# Shaping a nanobody against a bacterial DNA methyltransferase

The starting design is a nanobody that sits mainly through its CDR2 on a DNA methyltransferase, possibly a single domain, from a Chloroflexota bacterium. All structures and binding effects here are computed predictions, not experimental results.

Target: MVVRRRTRTGTAAASRGSAPEILGCIRTIPRGCVMSYGDIAACAGAASPRQVGSLLAGTDHAVPWHRVVHADGSLAAPDHERQRQMLMAEGVRFRGSRVDMASCRHRPSSDG

Starting nanobody: EVQLVESGGGLVQAGGSLRLSCVASGITVSTAPLAWYRQPPGNERDWVATIYRKSLFYADSVKGRFTVSRDNAKNTLYLQMNSLEPEDTATYYCWDVLRDIWGQGTLVTVSS

The two are predicted to dock like this:
Amino acid sequence: MVVRRRTRTGTAAASRGSAPEILGCIRTIPRGCVMSYGDIAACAGAASPRQVGSLLAGTDHAVPWHRVVHADGSLAAPDHERQRQMLMAEGVRFRGSRVDMASCRHRPSSDG
Amino acid sequence: EVQLVESGGGLVQAGGSLRLSCVASGITVSTAPLAWYRQPPGNERDWVATIYRKSLFYADSVKGRFTVSRDNAKNTLYLQMNSLEPEDTATYYCWDVLRDIWGQGTLVTVSS
Repeated sequence: MVVRRRTRTGTAAASRGSAPEILGCIRTIPRGCVMSYGDIAACAGAASPRQVGSLLAGTDHAVPWHRVVHADGSLAAPDHERQRQMLMAEGVRFRGSRVDMASCRHRPSSDG
Repeated sequence: EVQLVESGGGLVQAGGSLRLSCVASGITVSTAPLAWYRQPPGNERDWVATIYRKSLFYADSVKGRFTVSRDNAKNTLYLQMNSLEPEDTATYYCWDVLRDIWGQGTLVTVSS
């Protein structure tokens, strides 16, 4: 029983690639910005963009999931039109059916 | 209990500099996803900057002028603000992203 507890070590919370780390990264995306699944994986230390997608599919949507798109700007949510409308309301620009990633991609600064 | 206390705000002339501090208790600043937001008078809170793991993110309006850093020994997050403009006038808040906890804010007024 104890082996299956998610809190099995009080010091293991927020480890790299964990659900809290991935969800935390998504919560940081500001209004009007997007990140790709790969961007989030890199930020949170997830094993792959697929891990991010799987987590979002299972979440209660307490995070701004609509701000997560594919790297080419295509929409990922099952209801693409709803996701598109939410993004447009935040000022995100589109080129056809794809997000204009160059104008709104949330990226870390290269300044040191 | 998590608490965030901002300080360092004040009145400064355009072109001047200020450094804001956010002293944290109940969390470890070195590992927590933290952000700076600001609320101009009569307006909504706007994102300014985020520190998450090894990554630093800045709003376009502050890139090159503002720098986020932290002092792990003092458990403090900093916002160094240079080349201040009247449009930077706002109450500045630090935000614990995961716990959705805000500080009480510190007022920065930039006179022209």

Numbering runs sequentially along each chain, not by an antibody scheme. In CDR2, T50, Y52 and R53 face a helical patch of the target that includes E21, C25, T28 and C43. Binder L56, F57 and Y58 follow the target's C-terminal loop from H106 to S109. Framework W47 rests on target P30 and H106, and V97 in CDR3 meets target R27 and T28.

Each trial is built on and compared with the reference, the best design so far.

## 1. F57W

Binder F57 lies against target C43, H106, R107 and P108. With tryptophan here, the design is predicted to bind far worse. No reliable pose emerges, so contacts cannot explain the loss.

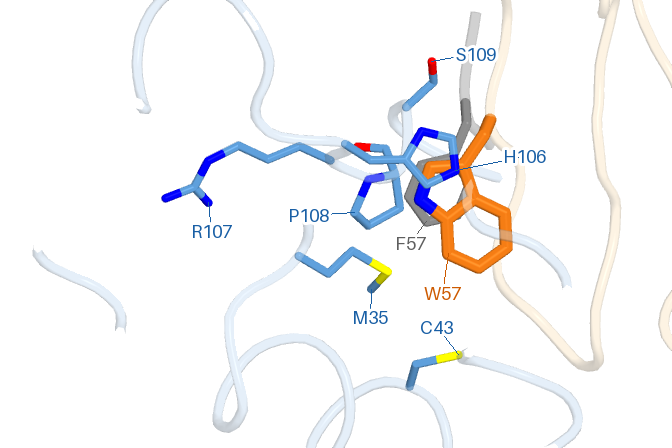
F57W, with the old side chain gray and the new one orange, beside target C43 and H106 to S109 in blue. Dashes in these pictures mark polar contacts in a single prediction; only those that persist from model to model count as bonds in the text.

## 2. L56V

Binder L56 makes a backbone-to-backbone hydrogen bond with target S109. The valine variant is expected to be a weaker binder. The bond survives, leaving no obvious cause in the contacts.

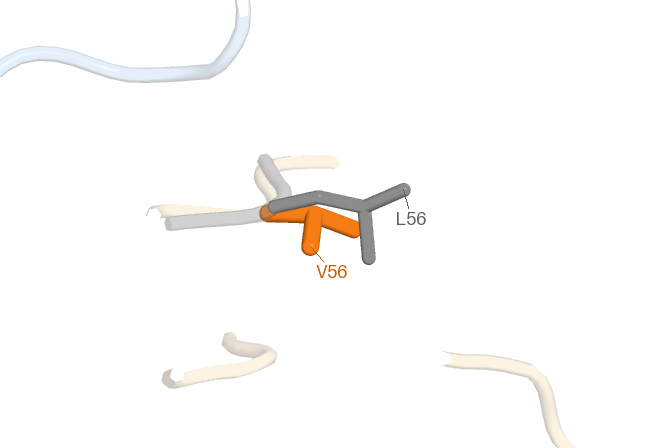
L56V, with no target residue near enough to draw.

## 3. R53Y/L56Y/V97Q

Binder R53 forms a salt bridge with target E21, hydrogen-bonds to the C43 backbone and touches R16 and A44. Binder L56 pairs with target S109, and V97 rests on target R27 and T28. This combination is predicted to bind much worse, and its placement is uncertain. Losing the charge pair may contribute, but the replacements cannot be separated.

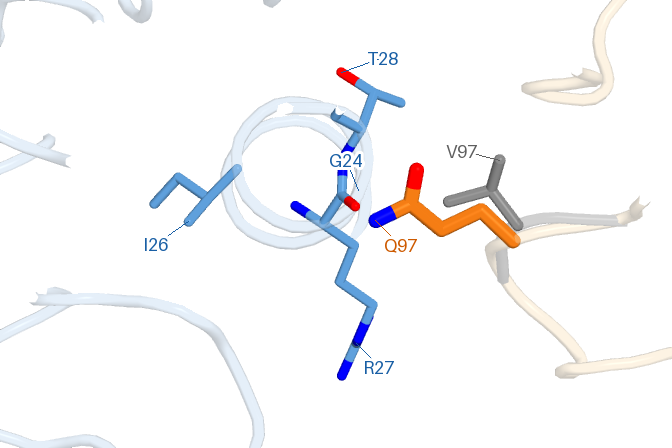
V97Q laid onto the reference pose, near target G24, R27 and T28.

## 4. F57V/V97I

Binder F57 spans target C43 and the terminal loop, while V97 leans on target R27 and T28. The result is expected to be a far weaker binder, with no dependable pose. Valine probably cannot cover what the ring covers, though the larger I97 may also interfere.

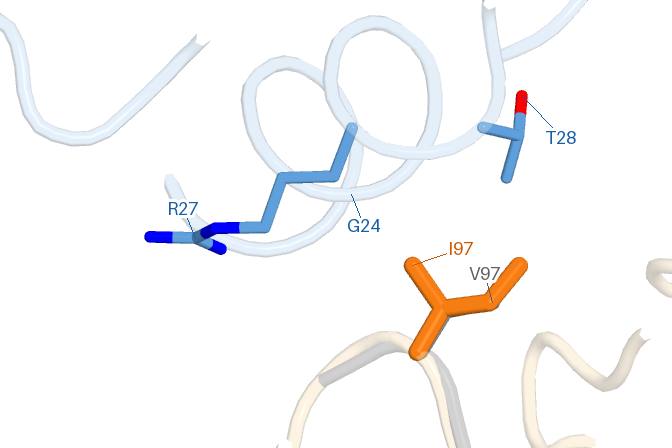
V97I overlaid on the reference pose, beside target G24, R27 and T28.

## 5. S55V/F57L/L98I

Binder S55 only grazes target P108, and L98 in CDR3 brushes target P20, G24 and R27, whereas F57 sits firmly against target C43 and the loop. The variant is predicted to bind far worse and cannot be placed reliably. Losing the flat ring is a plausible cause, although it is not isolated here.

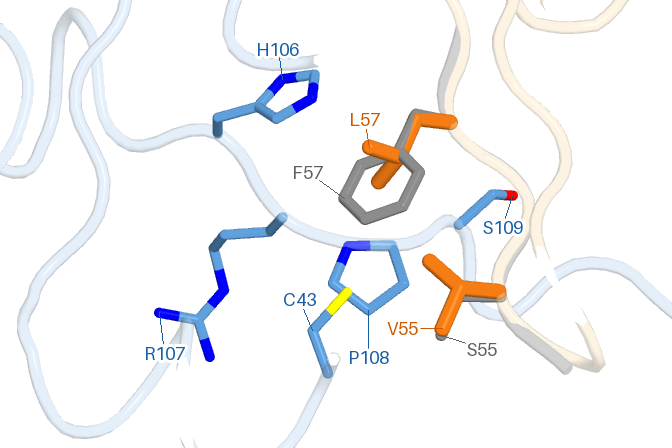
F57L and S55V on the reference pose, with target C43 and H106 to S109.

## 6. Y52I

Binder Y52 hydrogen-bonds to the side chain and backbone of target E21 and lies on G24, C25 and C43. With isoleucine, the design is expected to be a much weaker binder. No trustworthy pose is found; perhaps, in this setting, nothing makes up for the tyrosine's coverage of the helix.

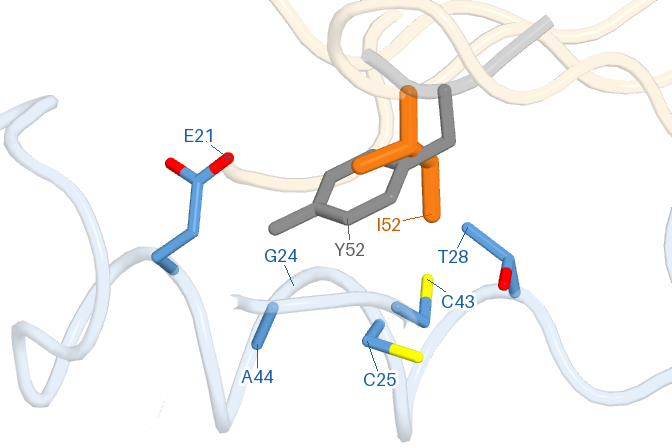
Y52I beside target E21, G24, C25 and C43.

## 7. F57G

The binder ring contacting target C43 and H106 to P108 is exchanged for glycine. This design is predicted to bind far worse, and its pose is unresolved. Removing the side chain likely leaves a gap and makes CDR2 more flexible.

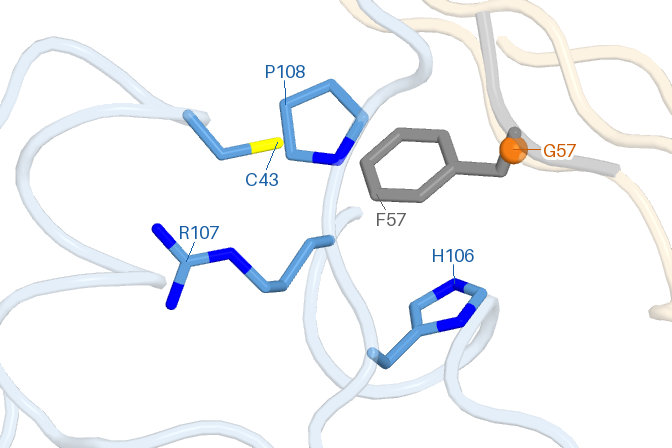
F57G placed on the reference pose, facing target C43 and H106 to P108.

## 8. S55F/F57W

Binder S55 just reaches target P108, next to the patch that F57 covers. The pair is predicted to bind better and becomes the reference.

In a shifted pose, F55 lies on target A42, C43 and P108, while W57 keeps the old ring's partners. Binder L98 gains target G24, and Y52 loses its bond to the target E21 backbone. Since F57W alone fares badly, S55F makes the difference, probably by extending the nonpolar contact and favoring a pose that accommodates tryptophan.

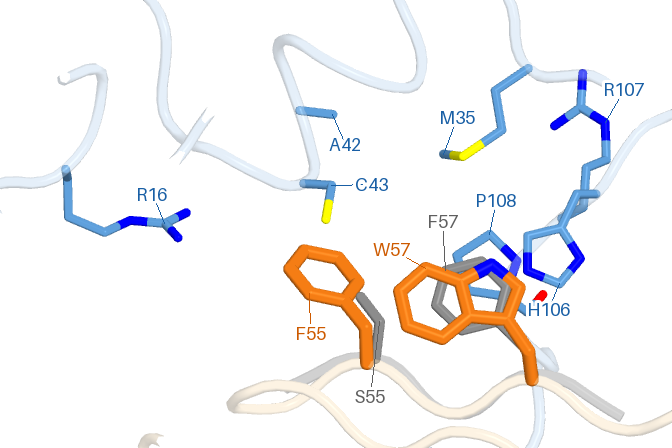
S55F and F57W with target A42, C43 and H106 to P108.

## 9. Y58F/I101D

Binder Y58 rests on target S109, and I101 in CDR3 skims target R4. The variant is expected to be a weaker binder. The pose shifts, with F58 still on S109 and D101 lacking a steady partner. Either the missing hydroxyl or the new charge could be responsible.

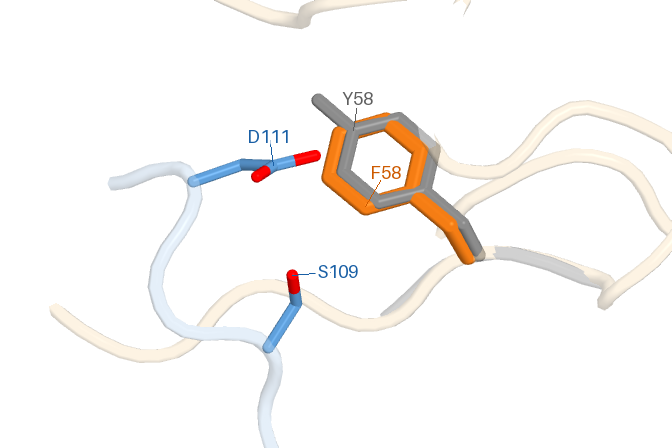
Y58F near target S109 and D111.

## 10. Y52G/F55P

Binder Y52 hydrogen-bonds to target E21 and touches C43, while F55 covers target A42, C43 and P108. This design is predicted to bind worse. It docks differently, with P55 on target A89 and G91 and G52 scarcely reaching A89. Removing both rings presumably undermines the original site.

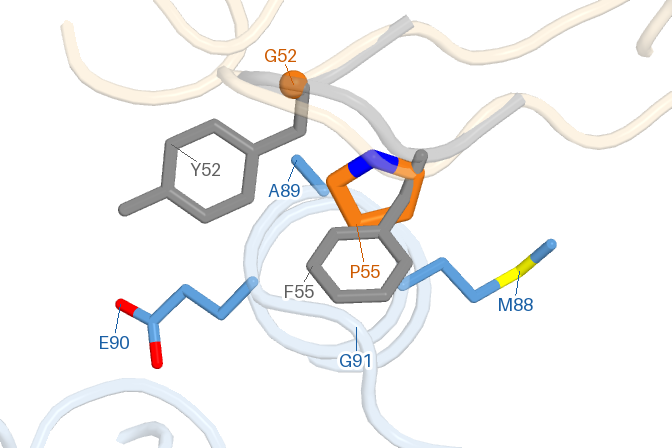
Y52G and F55P near target M88 to G91, with the old binder laid onto the new pose.

## 11. Y52H/V97R/I101V

Binder Y52 bonds to target E21, V97 contacts target R27 and T28, and I101 lightly touches target R4. Together the replacements are expected to give a far weaker binder, and no convincing pose results. Repulsion between binder R97 and target R27 is one possible contributor.

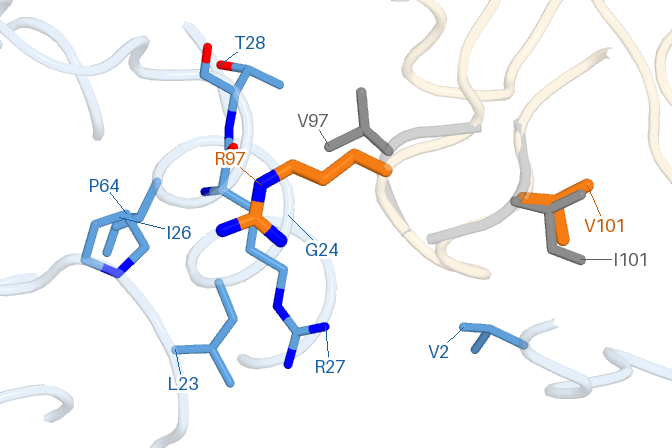
V97R and I101V on the reference pose, near target V2, G24, R27 and T28.

## 12. R99W/D100M

Neither R99 nor D100 in CDR3 has a lasting contact with the target. The variant is predicted to bind much worse, with no clear placement. Contacts do not explain this; the charged residues may help shape CDR3.

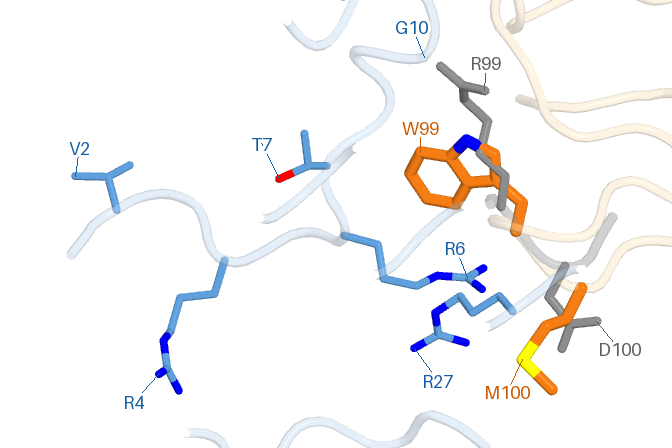
R99W and D100M with target V2, R4, R6 and R27.

## 13. Y52K/L56Y/V97T

Binder Y52 engages target E21 and C43, L56 pairs with target S109, and V97 sits on target R27 and T28. This design is expected to be a far weaker binder.

Yet the shifted pose looks attractive. Binder K52 forms a salt bridge with target E21, Y56 adds target D111 and G112, and the T97 and L98 backbones hydrogen-bond to target R27. Stripping water from the new polar groups may cost more than these contacts repay.

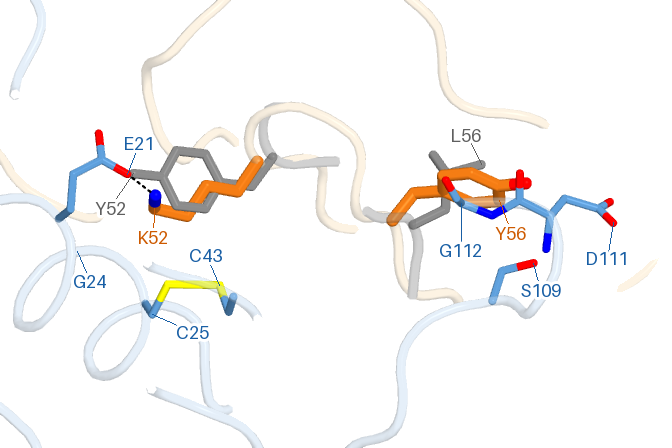
Y52K and L56Y with target E21, C25, C43, S109 and D111.

## 14. P33F

P33 in CDR1 makes only glancing contact with target T28. With phenylalanine, the design is predicted to bind worse. The ring reaches target E21, G24, C25 and T28, the pose shifts, and the binder V97 backbone bonds to target R27. The new ring may compete with binder Y52 for the same stretch of helix.

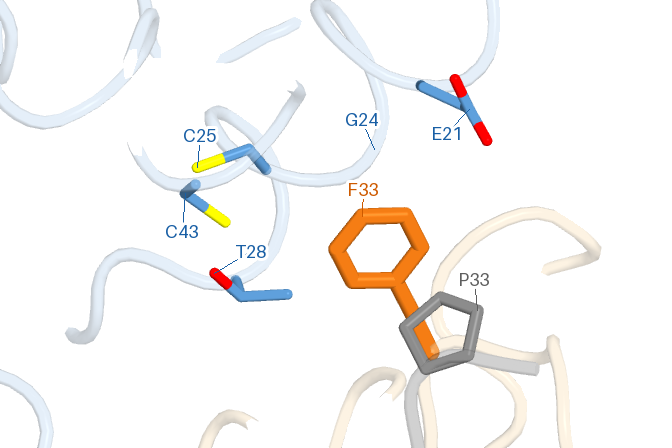
P33F beside target E21, G24, C25 and T28.

## 15. Y52L

Binder Y52 still hydrogen-bonds to target E21 and rests on C43. The leucine variant is expected to be a stronger binder and is carried forward. The pose adjusts, and L52 settles on target C25 and C43. An aliphatic side chain seems to suit these fairly nonpolar cysteines, and the hydrogen bond is dispensable in this background.

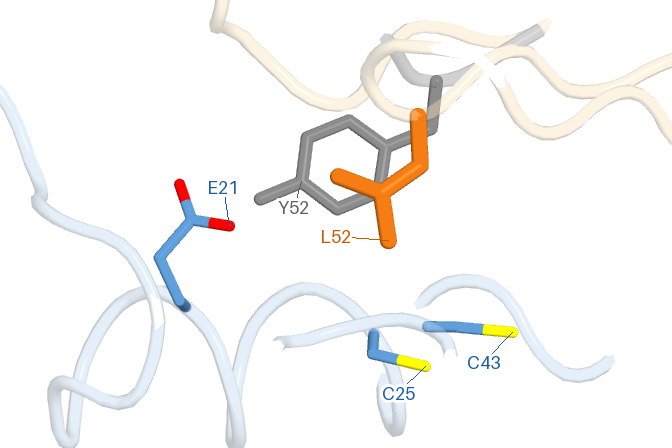
Y52L with target E21, C25 and C43.

## 16. T50N/V97Q

Binder T50 and V97 both lie against target T28, and V97 also meets target R27. The pair is predicted to bind far worse. Those contacts persist, while N50 bonds to the target T28 backbone and the Q97 backbone to target R27. Partly burying two amides may be too costly where compact side chains already fit.

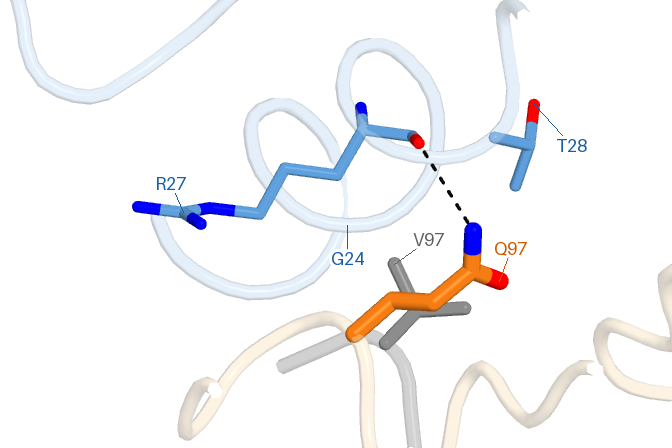
V97Q beside target G24, R27 and T28.

## 17. T28N/P33F/L52I

The binder's own T28, in CDR1, has no steady partner. Binder P33 grazes target T28, and L52 covers target C25 and C43. The combination is predicted to bind better and becomes the reference.

Binder I52 keeps both cysteines, F33 lies on target E21 and C25, and N28 stays free of the target. Binder L56 gains target G112 and L98 gains target E21, while V97 loses target R27. A residue smaller than tyrosine at 52 may leave room for F33, though no single replacement can be credited.

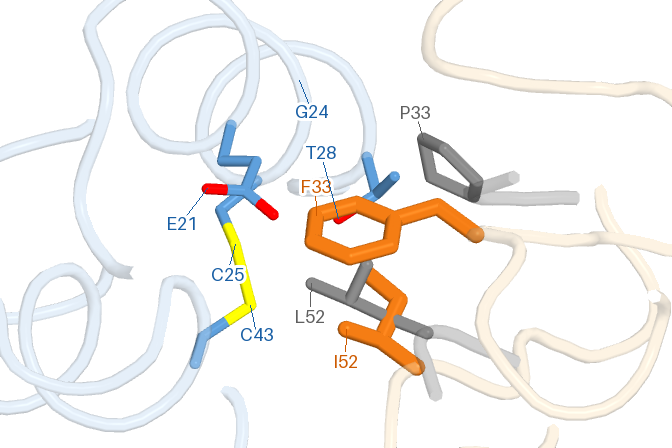
P33F and L52I with target E21, G24, C25, T28 and C43.

## 18. F33P/K54R/W57F

Binder F33 rests on target E21 and C25, and K54 in CDR2 brushes target S110 to G112. Binder W57 covers target C43 and H106 to P108, also hydrogen-bonding to the H106 backbone. This variant is expected to be a much weaker binder.

Neither P33 nor R54 holds a target contact, and F57 keeps the packing but lacks the indole NH needed for the bond. The losses at 33 and 57 may both matter.

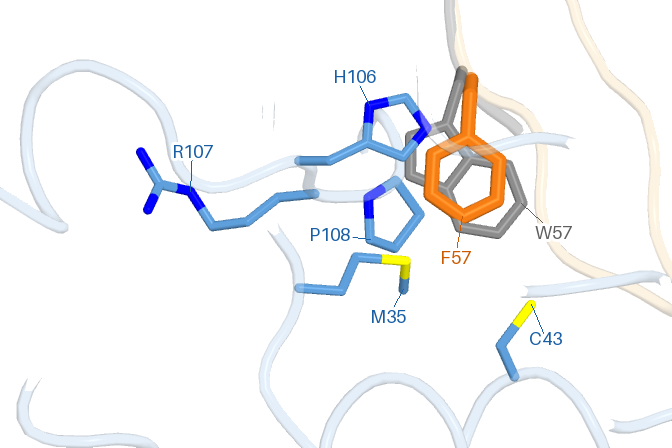
W57F with target M35, C43 and H106 to P108.

## The resulting design

The best design comes from trial 17. It carries T28N/P33F/Y52I/S55F/F57W and is predicted to bind far better than the start, with a confidently modelled interface.

Final nanobody: EVQLVESGGGLVQAGGSLRLSCVASGINVSTAFLAWYRQPPGNERDWVATIIRKFLWYADSVKGRFTVSRDNAKNTLYLQMNSLEPEDTATYYCWDVLRDIWGQGTLVTVSS

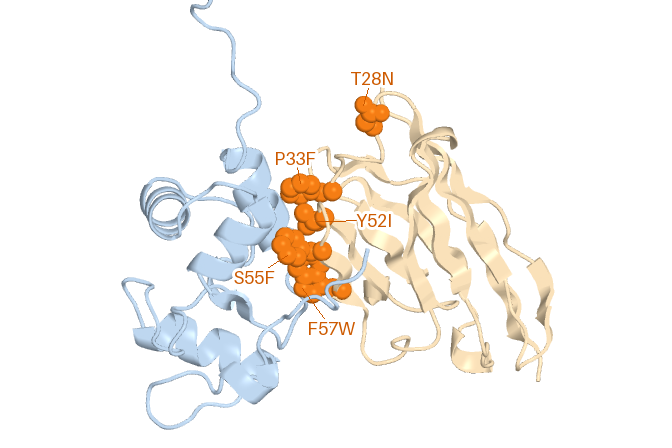
The final complex, with the target pale blue, the binder pale orange and side chains that differ from the start as orange spheres.

## What this target wants

The predictions favor nonpolar coverage of target C25, C43 and P108. Binder F55 and W57 together span the helix around target C43 and the terminal loop, where binder L56 keeps a backbone bond to target S109 and W47 and Y58 add support. With these two rings present, the models favor an aliphatic residue at binder position 52: leucine, or isoleucine accompanied by F33 over target E21 and C25.

Against target T28, the favored designs keep the binder's compact T50 and V97. Every variant altering position 97 is predicted to bind far worse, although none alters it alone. The predictions also discourage removing the ring at 57, shortening L56 to valine, or making both R99 and D100 hydrophobic.

Extra hydrogen bonds and salt bridges do not by themselves improve predicted binding. Neighboring positions are best judged together: F57W, Y52I and P33F each lower predicted binding when tried singly, yet all three appear in the best design.